# Sequence changes in a nanobody against a DUF4351 domain-containing protein

The target is a DUF4351 domain-containing protein from Nostocales.

Target sequence, possibly one domain of the protein: MRLEPLYQRHREQAKEEGRQEGRQKGIKEGRQKGIKEGRQEGKQHLIMRLLNCRIGEIDASLIEGIRGLSIEQLENLGEALLDFSSVADLEAWFNPQSE

Starting nanobody, numbered sequentially rather than by an antibody scheme: QVQLVESGGGLVQAGGSLRLSCAASGFTSSDYIMYWYRQAPGKEREWVAAIYSEDGSTRYADSVKGRFTISRDNAKNTVYLQMNSLKPEDTAVYYCNVLITDSSNRARMYWGQGTQVTVSA

Here is the predicted structure of the unmutated complex.
């Protein structure tokens, strides 16, 4: 019987510690996801504007392809587009047959 | 070599249904995005739907929301497009497309040959 009250106290401490850990992990993961998504969206918009300036209008398949790129891939495209002269260069960037 | 093979196209009356399949092979990445596009005669190609392999999330063009459903066979790299309540304006060649990340972290986009869908009034 003396152990029963102590057991209940340890159970409550474990439950509270689990809730706190879950909250902290959820906040950290939500913040990191939001920052990543915001950076990706920002780079997508910049890349789309630069492409329109460099090579003109691009079709829906290329637009959706750019939407699917990671931040690192968007940065690589941003460097590559400096050498683009036509939509064909963007298509080759996604489907390099000579590489 | 990555290959995409569409099937399931055909002729159907308005209000009917068709199910398209896209069998993908030639890559080992489990992180990819599968797309459906369509192109009607004399028109530009348009995006229809997407499914993300990572979390199974889906996206649809406004013109097909509520009528079309994209899905994936978890055991295979096969994607489906269930098309219900078909209309004559859905008449087009339907193309499957995949965006994958290769071992060098480069994005690659591959296309299938397309399958014809014709919806008669």
């Amino acid at each position: 019987m003396r152990l029963e009250p102590l057991y209940q106290r340890h159970r409550e401490q474990a439950k509270e510690e689990g809730r706190q850990e879950g909250r902290q992990k959820g906040i950290k993961e939500g913040r990191q996801k939001g920052i990543k998504e915001g950076r990706q969206e920002g780079k997508q918009h910049l890349i789309m504007r630069l492409l329109n300036c460099r090579i003109g209008e691009i079709d829906a398949s290329l637009i959706e392809g750019i939407r699917g790129l990671s931040i690192e891939q968007l940065e690589n495209l941003g460097e590559a587009l400096l050498d683009f002269s036509s939509v064909a260069d963007l298509e080759a960037w996604f489907n390099p047959q000579s590489e | 070599q990555v290959q995409l093979v569409e099937s399931g196209g055909g002729l159907v009356q308005a209000g009917g249904s068709l199910r398209l399949s896209c069998a993908a092979s030639g890559f080992t990445s489990s992180d990819y995005i599968m797309y459906w596009y369509r192109q009607a005669p004399g028109k530009e190609r348009e995006w229809v739907a997407a499914i993300y392999s990572e979390d199974g999330s889906t996206r649809y063009a406004d013109s097909v929301k509520g009528r079309f459903t994209i899905s994936r066979d978890n055991a295979k790299n096969t994607v489906y497009l269930q098309m219900n309540s078909l209309k004559p304006e859905d008449t087009a060649v339907y193309y499957c497309n995949v965006l994958i990340t290769d071992s060098s972290n480069r994005a690659r986009m591959y296309w299938g040959q397309g399958t014809q869908v014709t919806v008669s009034a």

All structures and binding effects described here are computed, not measured.

## Y52N/T101S

The Y52N/T101S mutant is predicted to bind far better than the starting design. Binder position 52, in CDR2, has no stable target contact as either tyrosine or asparagine. In CDR3, Ser101 lacks threonine's methyl group but keeps its hydrogen bond to target Gln73. Further along the loop, Arg106 gains packing against target Trp93, and Arg108 a hydrogen bond to the backbone of target Asn95. Serine may let the loop settle better, although neither change is tested alone. Both are carried forward, and this mutant becomes the incumbent.

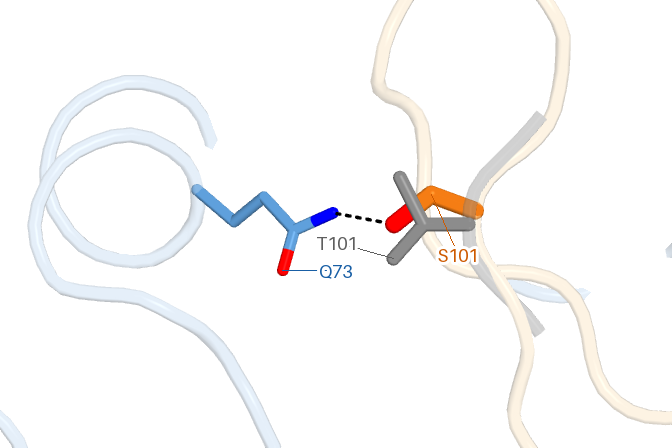
T101S beside target Gln73, with the old side chain gray, the new one orange and target residues blue. Throughout, dashed lines are the polar contacts of just the one model drawn; the text follows the consensus of the predictions, so the two can differ.

## L99V/R108S

Predicted binding deteriorates sharply after L99V/R108S. In CDR3, Leu99 rests against target Gly65, Gly68 and Phe94, a surface the shorter valine only grazes. Ser108 loses arginine's hydrogen bonds to the target backbone at Trp93 and Asn95 and scarcely reaches Pro96. New hydrogen bonds from binder Ser103 and Ser104 to target Gln73 apparently cannot offset the lost packing. The incumbent stays.

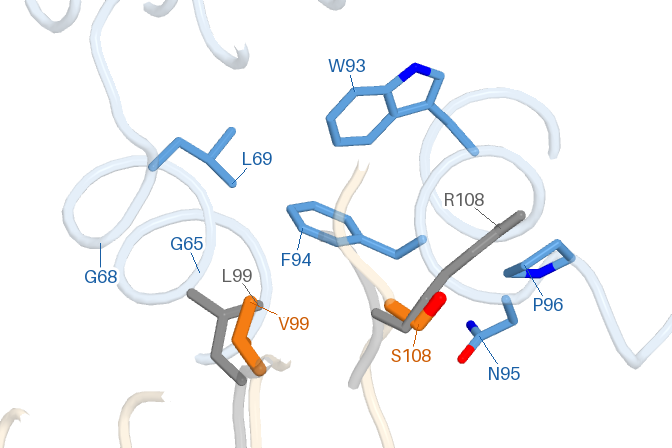
L99V/R108S with target Gly65, Gly68, Leu69 and Trp93 through Pro96.

## R59Y/R106I

With R59Y/R106I, modelled binding worsens greatly, and the mutant is discarded. In the incumbent, CDR2 Arg59 forms a salt bridge with target Glu64, despite lying near target Arg67, while CDR3 Arg106 packs against target Trp93 and bonds to its backbone. Tyrosine cannot supply the charge, nor isoleucine the side-chain hydrogen bond. Either loss could matter, but the mutant cannot be placed reliably on the target.

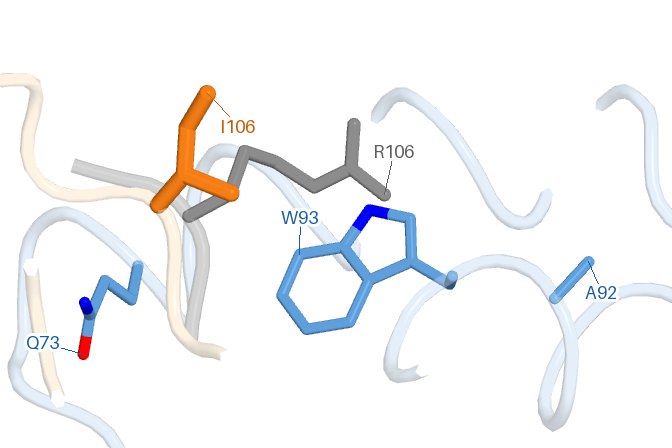
R106I overlaid on the incumbent's pose, near target Gln73, Ala92 and Trp93.

## N105Y/M109I

In the modelled complex, N105Y/M109I binds much less favorably than the incumbent and is not kept. Binder Asn105 hydrogen-bonds to target Glu72 and Gln73, whereas tyrosine lies against Glu72 and Asn76. Binder Ile109 preserves methionine's packing and backbone pairing with target Phe94. Its neighbors fare worse: Arg108 loses its bonds to the target backbone, and Tyr110 leaves target Pro96. The β-branched isoleucine may distort this stretch, though Tyr105 could also contribute.

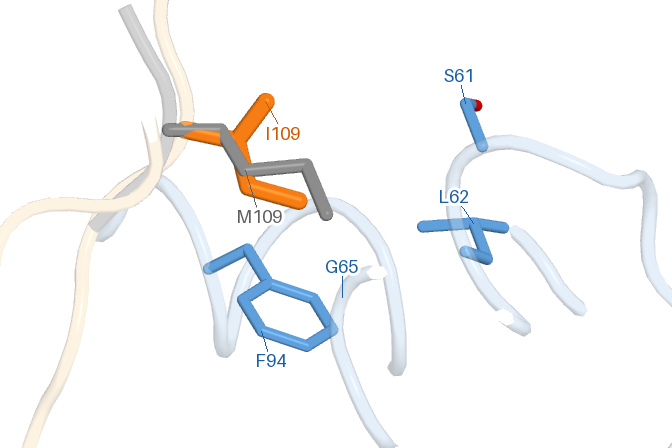
M109I with target Ser61, Leu62, Gly65 and Phe94.

## S101I/R108Q

The prediction for S101I/R108Q is a large reduction in binding, so the incumbent stands. Isoleucine removes the hydroxyl with which binder Ser101 engages target Gln73, and glutamine shortens and neutralizes the side chain that meets target Trp93, Asn95 and Pro96. The mutant's pose is too uncertain to show what replaces these contacts.

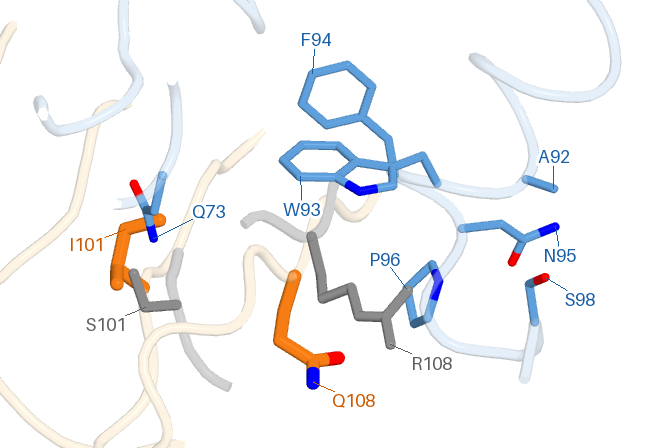
S101I/R108Q overlaid on the incumbent's pose, with target Gln73 and Ala92 through Pro96.

## S101E/R106N

S101E/R106N is expected to bind far worse than the incumbent and is set aside. Glutamate brings a negative charge to the binder site facing target Gln73, where the neighboring Glu72 might repel it. Binder Asn106 may be too short to cover target Trp93 as arginine does. Without a dependable pose, both explanations are conjecture.

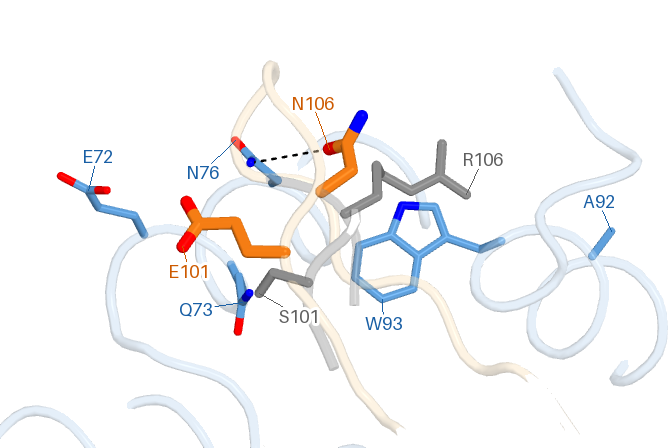
S101E/R106N with target Glu72, Gln73, Asn76 and Trp93.

## S101Y/N105G

Computed binding falls steeply after S101Y/N105G, and neither change is kept. Both replace small polar binder residues that hydrogen-bond to target Gln73. Tyrosine may crowd the site and glycine may loosen the loop, but no reliable complex emerges to confirm either idea.

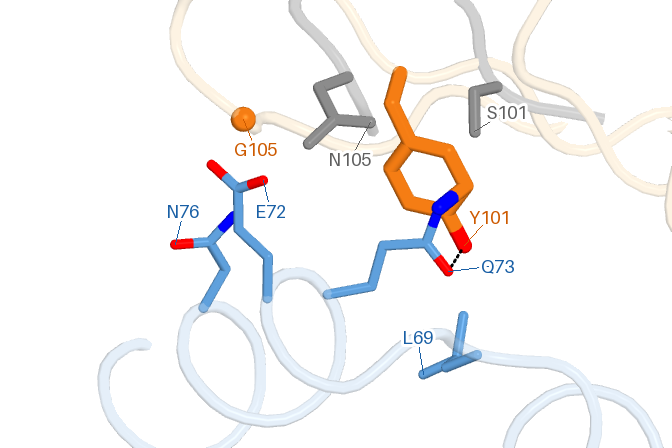
S101Y/N105G with target Leu69, Glu72, Gln73 and Asn76.

## R108K/M109Q

For R108K/M109Q, predicted binding worsens greatly, leaving the incumbent in place. Binder Lys108 retains the charge but lacks the flat guanidinium group that engages the target backbone at Trp93 and Asn95. Binder Gln109 puts a polar amide where methionine meets target Phe94, plausibly a poor match for an aromatic ring. The new contacts remain unresolved.

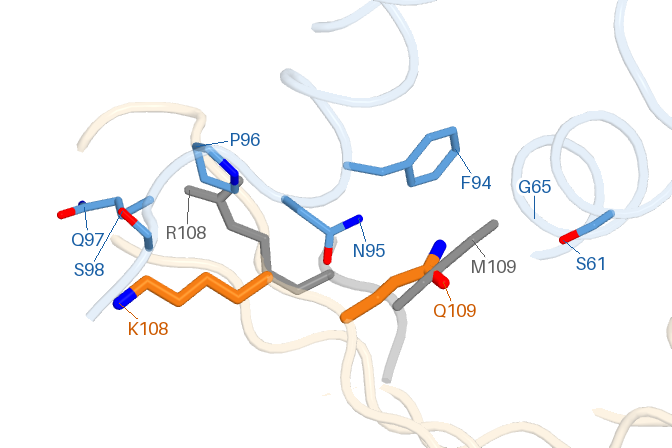
R108K/M109Q with target Ser61, Gly65 and Phe94 through Ser98.

## N105T/R108L

In the model, N105T/R108L binds about as favorably as the incumbent. Binder Thr105 trades hydrogen bonds with target Glu72 and Gln73 for packing against Asn76. Binder Leu108 gives up arginine's hydrogen bonds but still covers target Pro96. Elsewhere in CDR3, Ser103 bonds to target Gln73, and Arg106 exchanges packing on target Trp93 for a bond to the Asn95 backbone. Charge at binder position 108 thus seems dispensable when packing persists and other bonds compensate. The incumbent is retained.

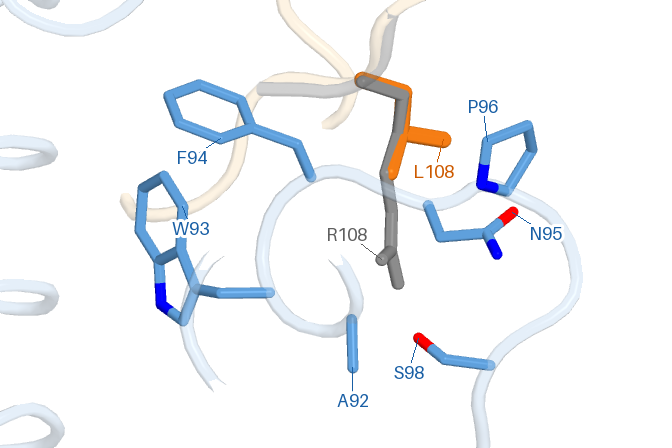
R108L with target Ala92 through Pro96 and Ser98.

## S101H/Y110W

The prediction for S101H/Y110W is much weaker binding. Binder His101 bonds to the backbone of target Gly68 instead of to Gln73, and binder Trp110 loses tyrosine's contact with target Pro96. The nanobody shifts, and its Arg108 no longer bonds to the target backbone, suggesting that at least one larger ring fits poorly. The mutant is dropped.

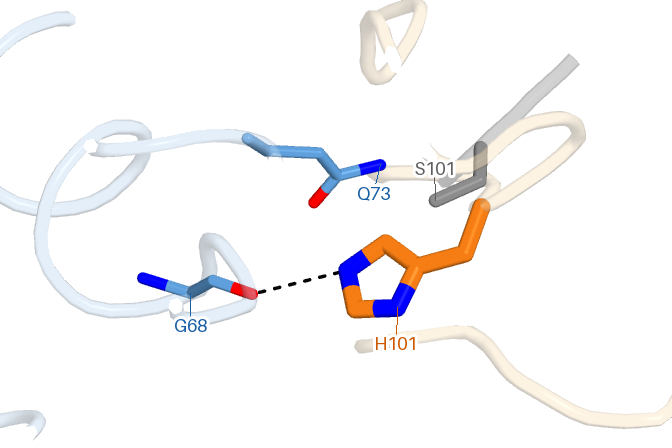
S101H with target Gly68 and Gln73.

## R106H/A107I

R106H/A107I is expected to bind far worse than the incumbent, which remains. Binder His106 lacks the reach that arginine uses at target Trp93. Binder Ala107 lightly brushes target Leu69, Gln73, Trp93 and Phe94, so it may occupy a space too tight for isoleucine. This reading is tentative because the mutant has no well-defined placement.

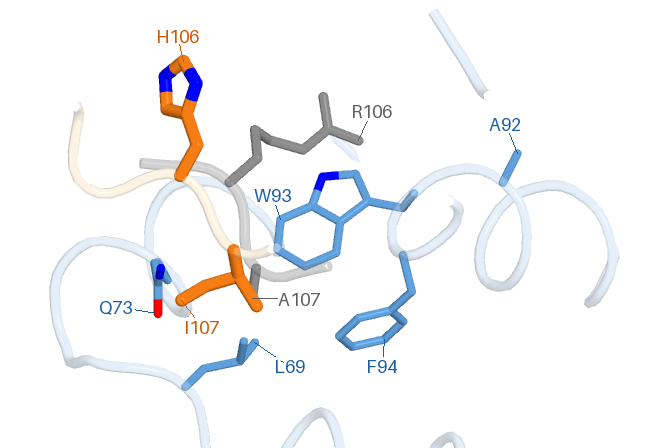
R106H/A107I overlaid on the incumbent's pose, with target Leu69, Gln73, Trp93 and Phe94.

## Y35R/N105R

Modelled binding deteriorates greatly after Y35R/N105R. In CDR1, Arg35 keeps tyrosine's hydrogen bond to the backbone of target Glu64 but loses its packing. Binder Arg105 gives up bonds to target Glu72 and Gln73 for contact with Asn76 and a salt bridge to Glu79. Binder Tyr37 moves from target Ser61 to Glu64, while binder Ile33 and Trp47 lose their packing. The new salt bridge apparently cannot repay these disruptions, and the mutant is rejected.

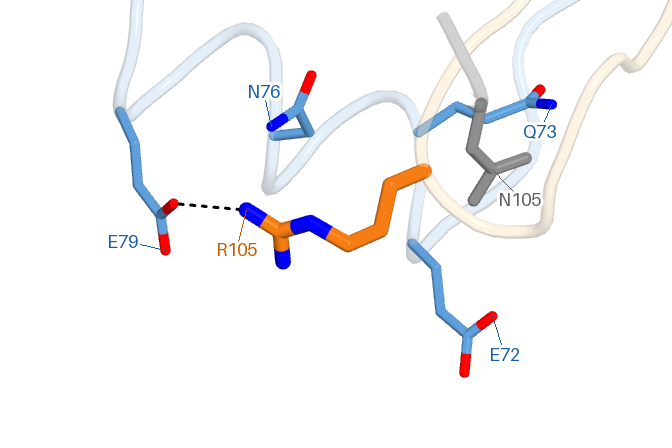
N105R with target Glu72, Gln73, Asn76 and Glu79, the incumbent overlaid on the new pose.

## A107Y/Y110F

With A107Y/Y110F, computed binding worsens sharply, and the incumbent stays. Binder Phe110 retains a ring that could meet target Pro96, whereas Tyr107 adds considerable bulk near target Leu69, Gln73 and Phe94. Crowding is plausible, as with Ile107, but the pose is uncertain and the lost hydroxyl may also matter.

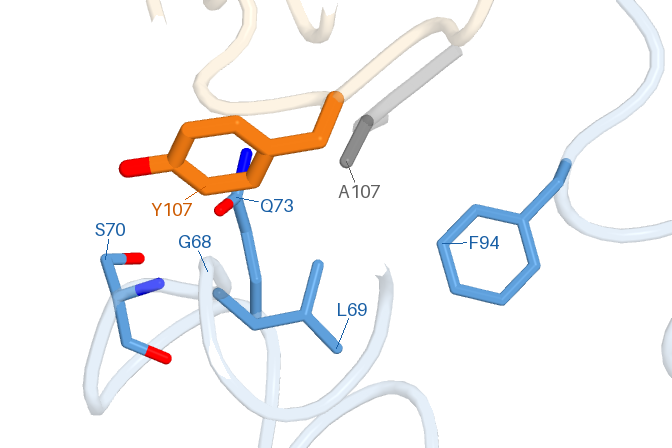
A107Y overlaid on the incumbent's pose, with target Gly68, Leu69, Ser70, Gln73 and Phe94.

## S104G/R108Y

In the modelled complex, S104G/R108Y binds more favorably than the incumbent. Binder Tyr108 replaces arginine's hydrogen bonds with broader packing across target Phe94, Asn95 and Pro96, a surface well suited to an aromatic ring. Binder Gly104 just reaches target Asn76, whereas serine has no stable contact. Binder Tyr37 and Asn105 also gain packing against target Ala60 and Glu72, respectively. The ring offers the more visible explanation, but glycine's flexibility may contribute. Both changes are carried forward in the new incumbent.

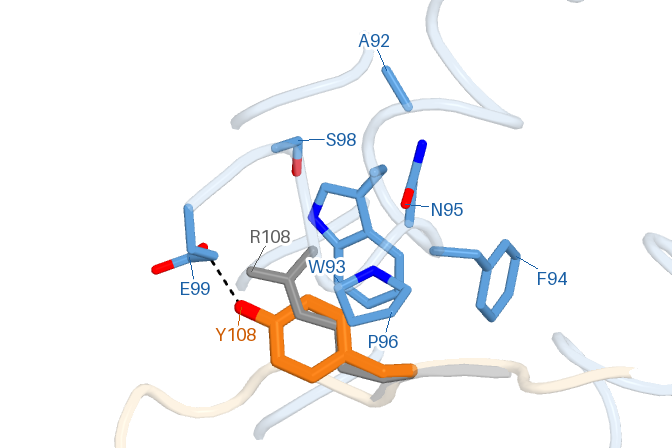
R108Y with target Ala92 through Pro96, Ser98 and Glu99.

## L99G/S101Y

The prediction for L99G/S101Y is a large loss of binding, and it is discarded. Glycine removes the binder side chain that covers target Gly65, Gly68 and Phe94, probably leaving a cavity, while tyrosine again puts bulk beside target Gln73. No trustworthy pose is available to check either effect.

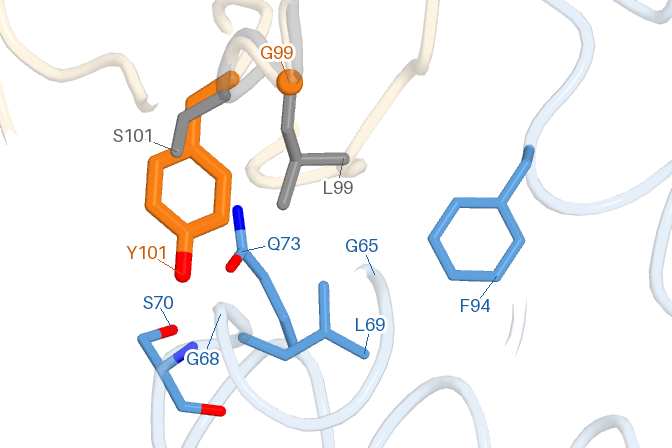
L99G/S101Y overlaid on the incumbent's pose, with target Gly65, Gly68, Gln73 and Phe94.

## S101T/Y108R

S101T/Y108R is expected to bind far worse than the incumbent. Both changes restore starting residues. Binder Thr101 now bonds to target Gln73 through its backbone, and binder Arg108 covers only Pro96 of the target patch that tyrosine spans. Binder Tyr110 also loses that proline. The result supports keeping Ser101 and Tyr108 without separating their contributions.

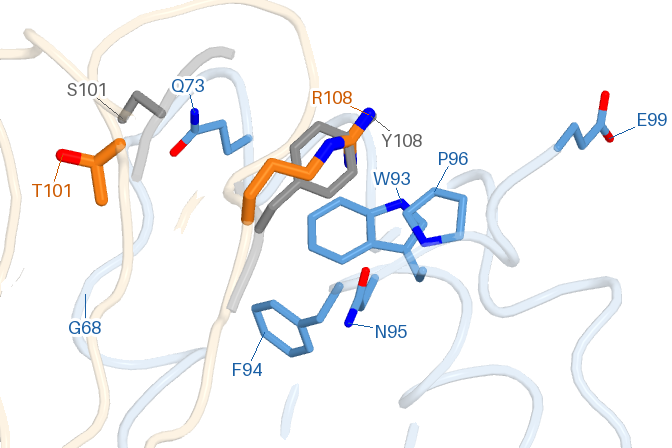
S101T/Y108R with target Gly68, Gln73 and Trp93 through Pro96.

## L99I/R106K

Predicted binding deteriorates sharply after L99I/R106K, although both changes are conservative. Binder Ile99 still meets target Gly65 but loses Gly68 and Phe94. Binder Lys106 preserves the hydrogen bonds to target Gln73 and Trp93, yet loses the packing on Trp93 and the incumbent's salt bridge to target Glu99. Shape therefore appears to matter beyond hydrophobicity or charge. The incumbent stands.

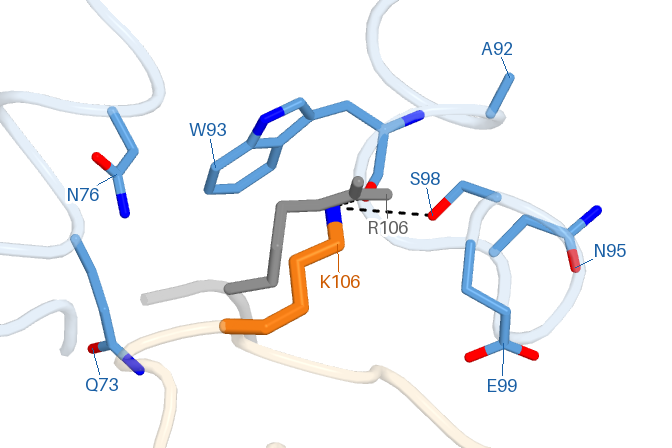
R106K with target Gln73, Asn76, Trp93, Asn95 and Glu99.

## The design carrying Y52N/T101S/S104G/R108Y

The best design overall, predicted to bind far better than the start and with a confidently modelled interface, is: QVQLVESGGGLVQAGGSLRLSCAASGFTSSDYIMYWYRQAPGKEREWVAAINSEDGSTRYADSVKGRFTISRDNAKNTVYLQMNSLKPEDTAVYYCNVLISDSGNRAYMYWGQGTQVTVSA

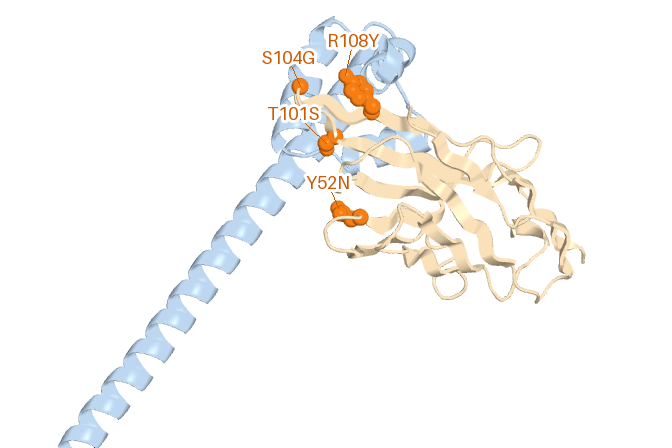
The whole complex, with the target pale blue, the binder pale orange and side chains that differ from the start as orange spheres.

The predictions favor a binder that covers both the target's helical surface from Ala60 to Gln73 and its segment from Trp93 to Glu99. On the first, binder Ile33, Tyr35, Tyr37, Trp47 and Trp111 supply mostly aromatic packing, and Arg59 pairs with target Glu64. Binder Leu99 bridges the two regions, lying over target Gly65 and Gly68 while reaching Phe94. A small hydrogen-bonding residue, serine, is favored at binder position 101 opposite target Gln73, with binder Asn105 against target Glu72.

On the second region, the models favor binder Arg106 for target Trp93 and Glu99, a broad ring at binder position 108 across target Phe94 to Pro96, binder Met109 for packing and backbone pairing with target Phe94, and binder Tyr110 against target Pro96.

They disfavor bulk at binder positions 101 and 107, shorter or β-branched residues at 99, replacement of Arg106, and new polar contacts gained at the expense of packing. Because every mutant carries paired changes, each of these single-position preferences remains an inference.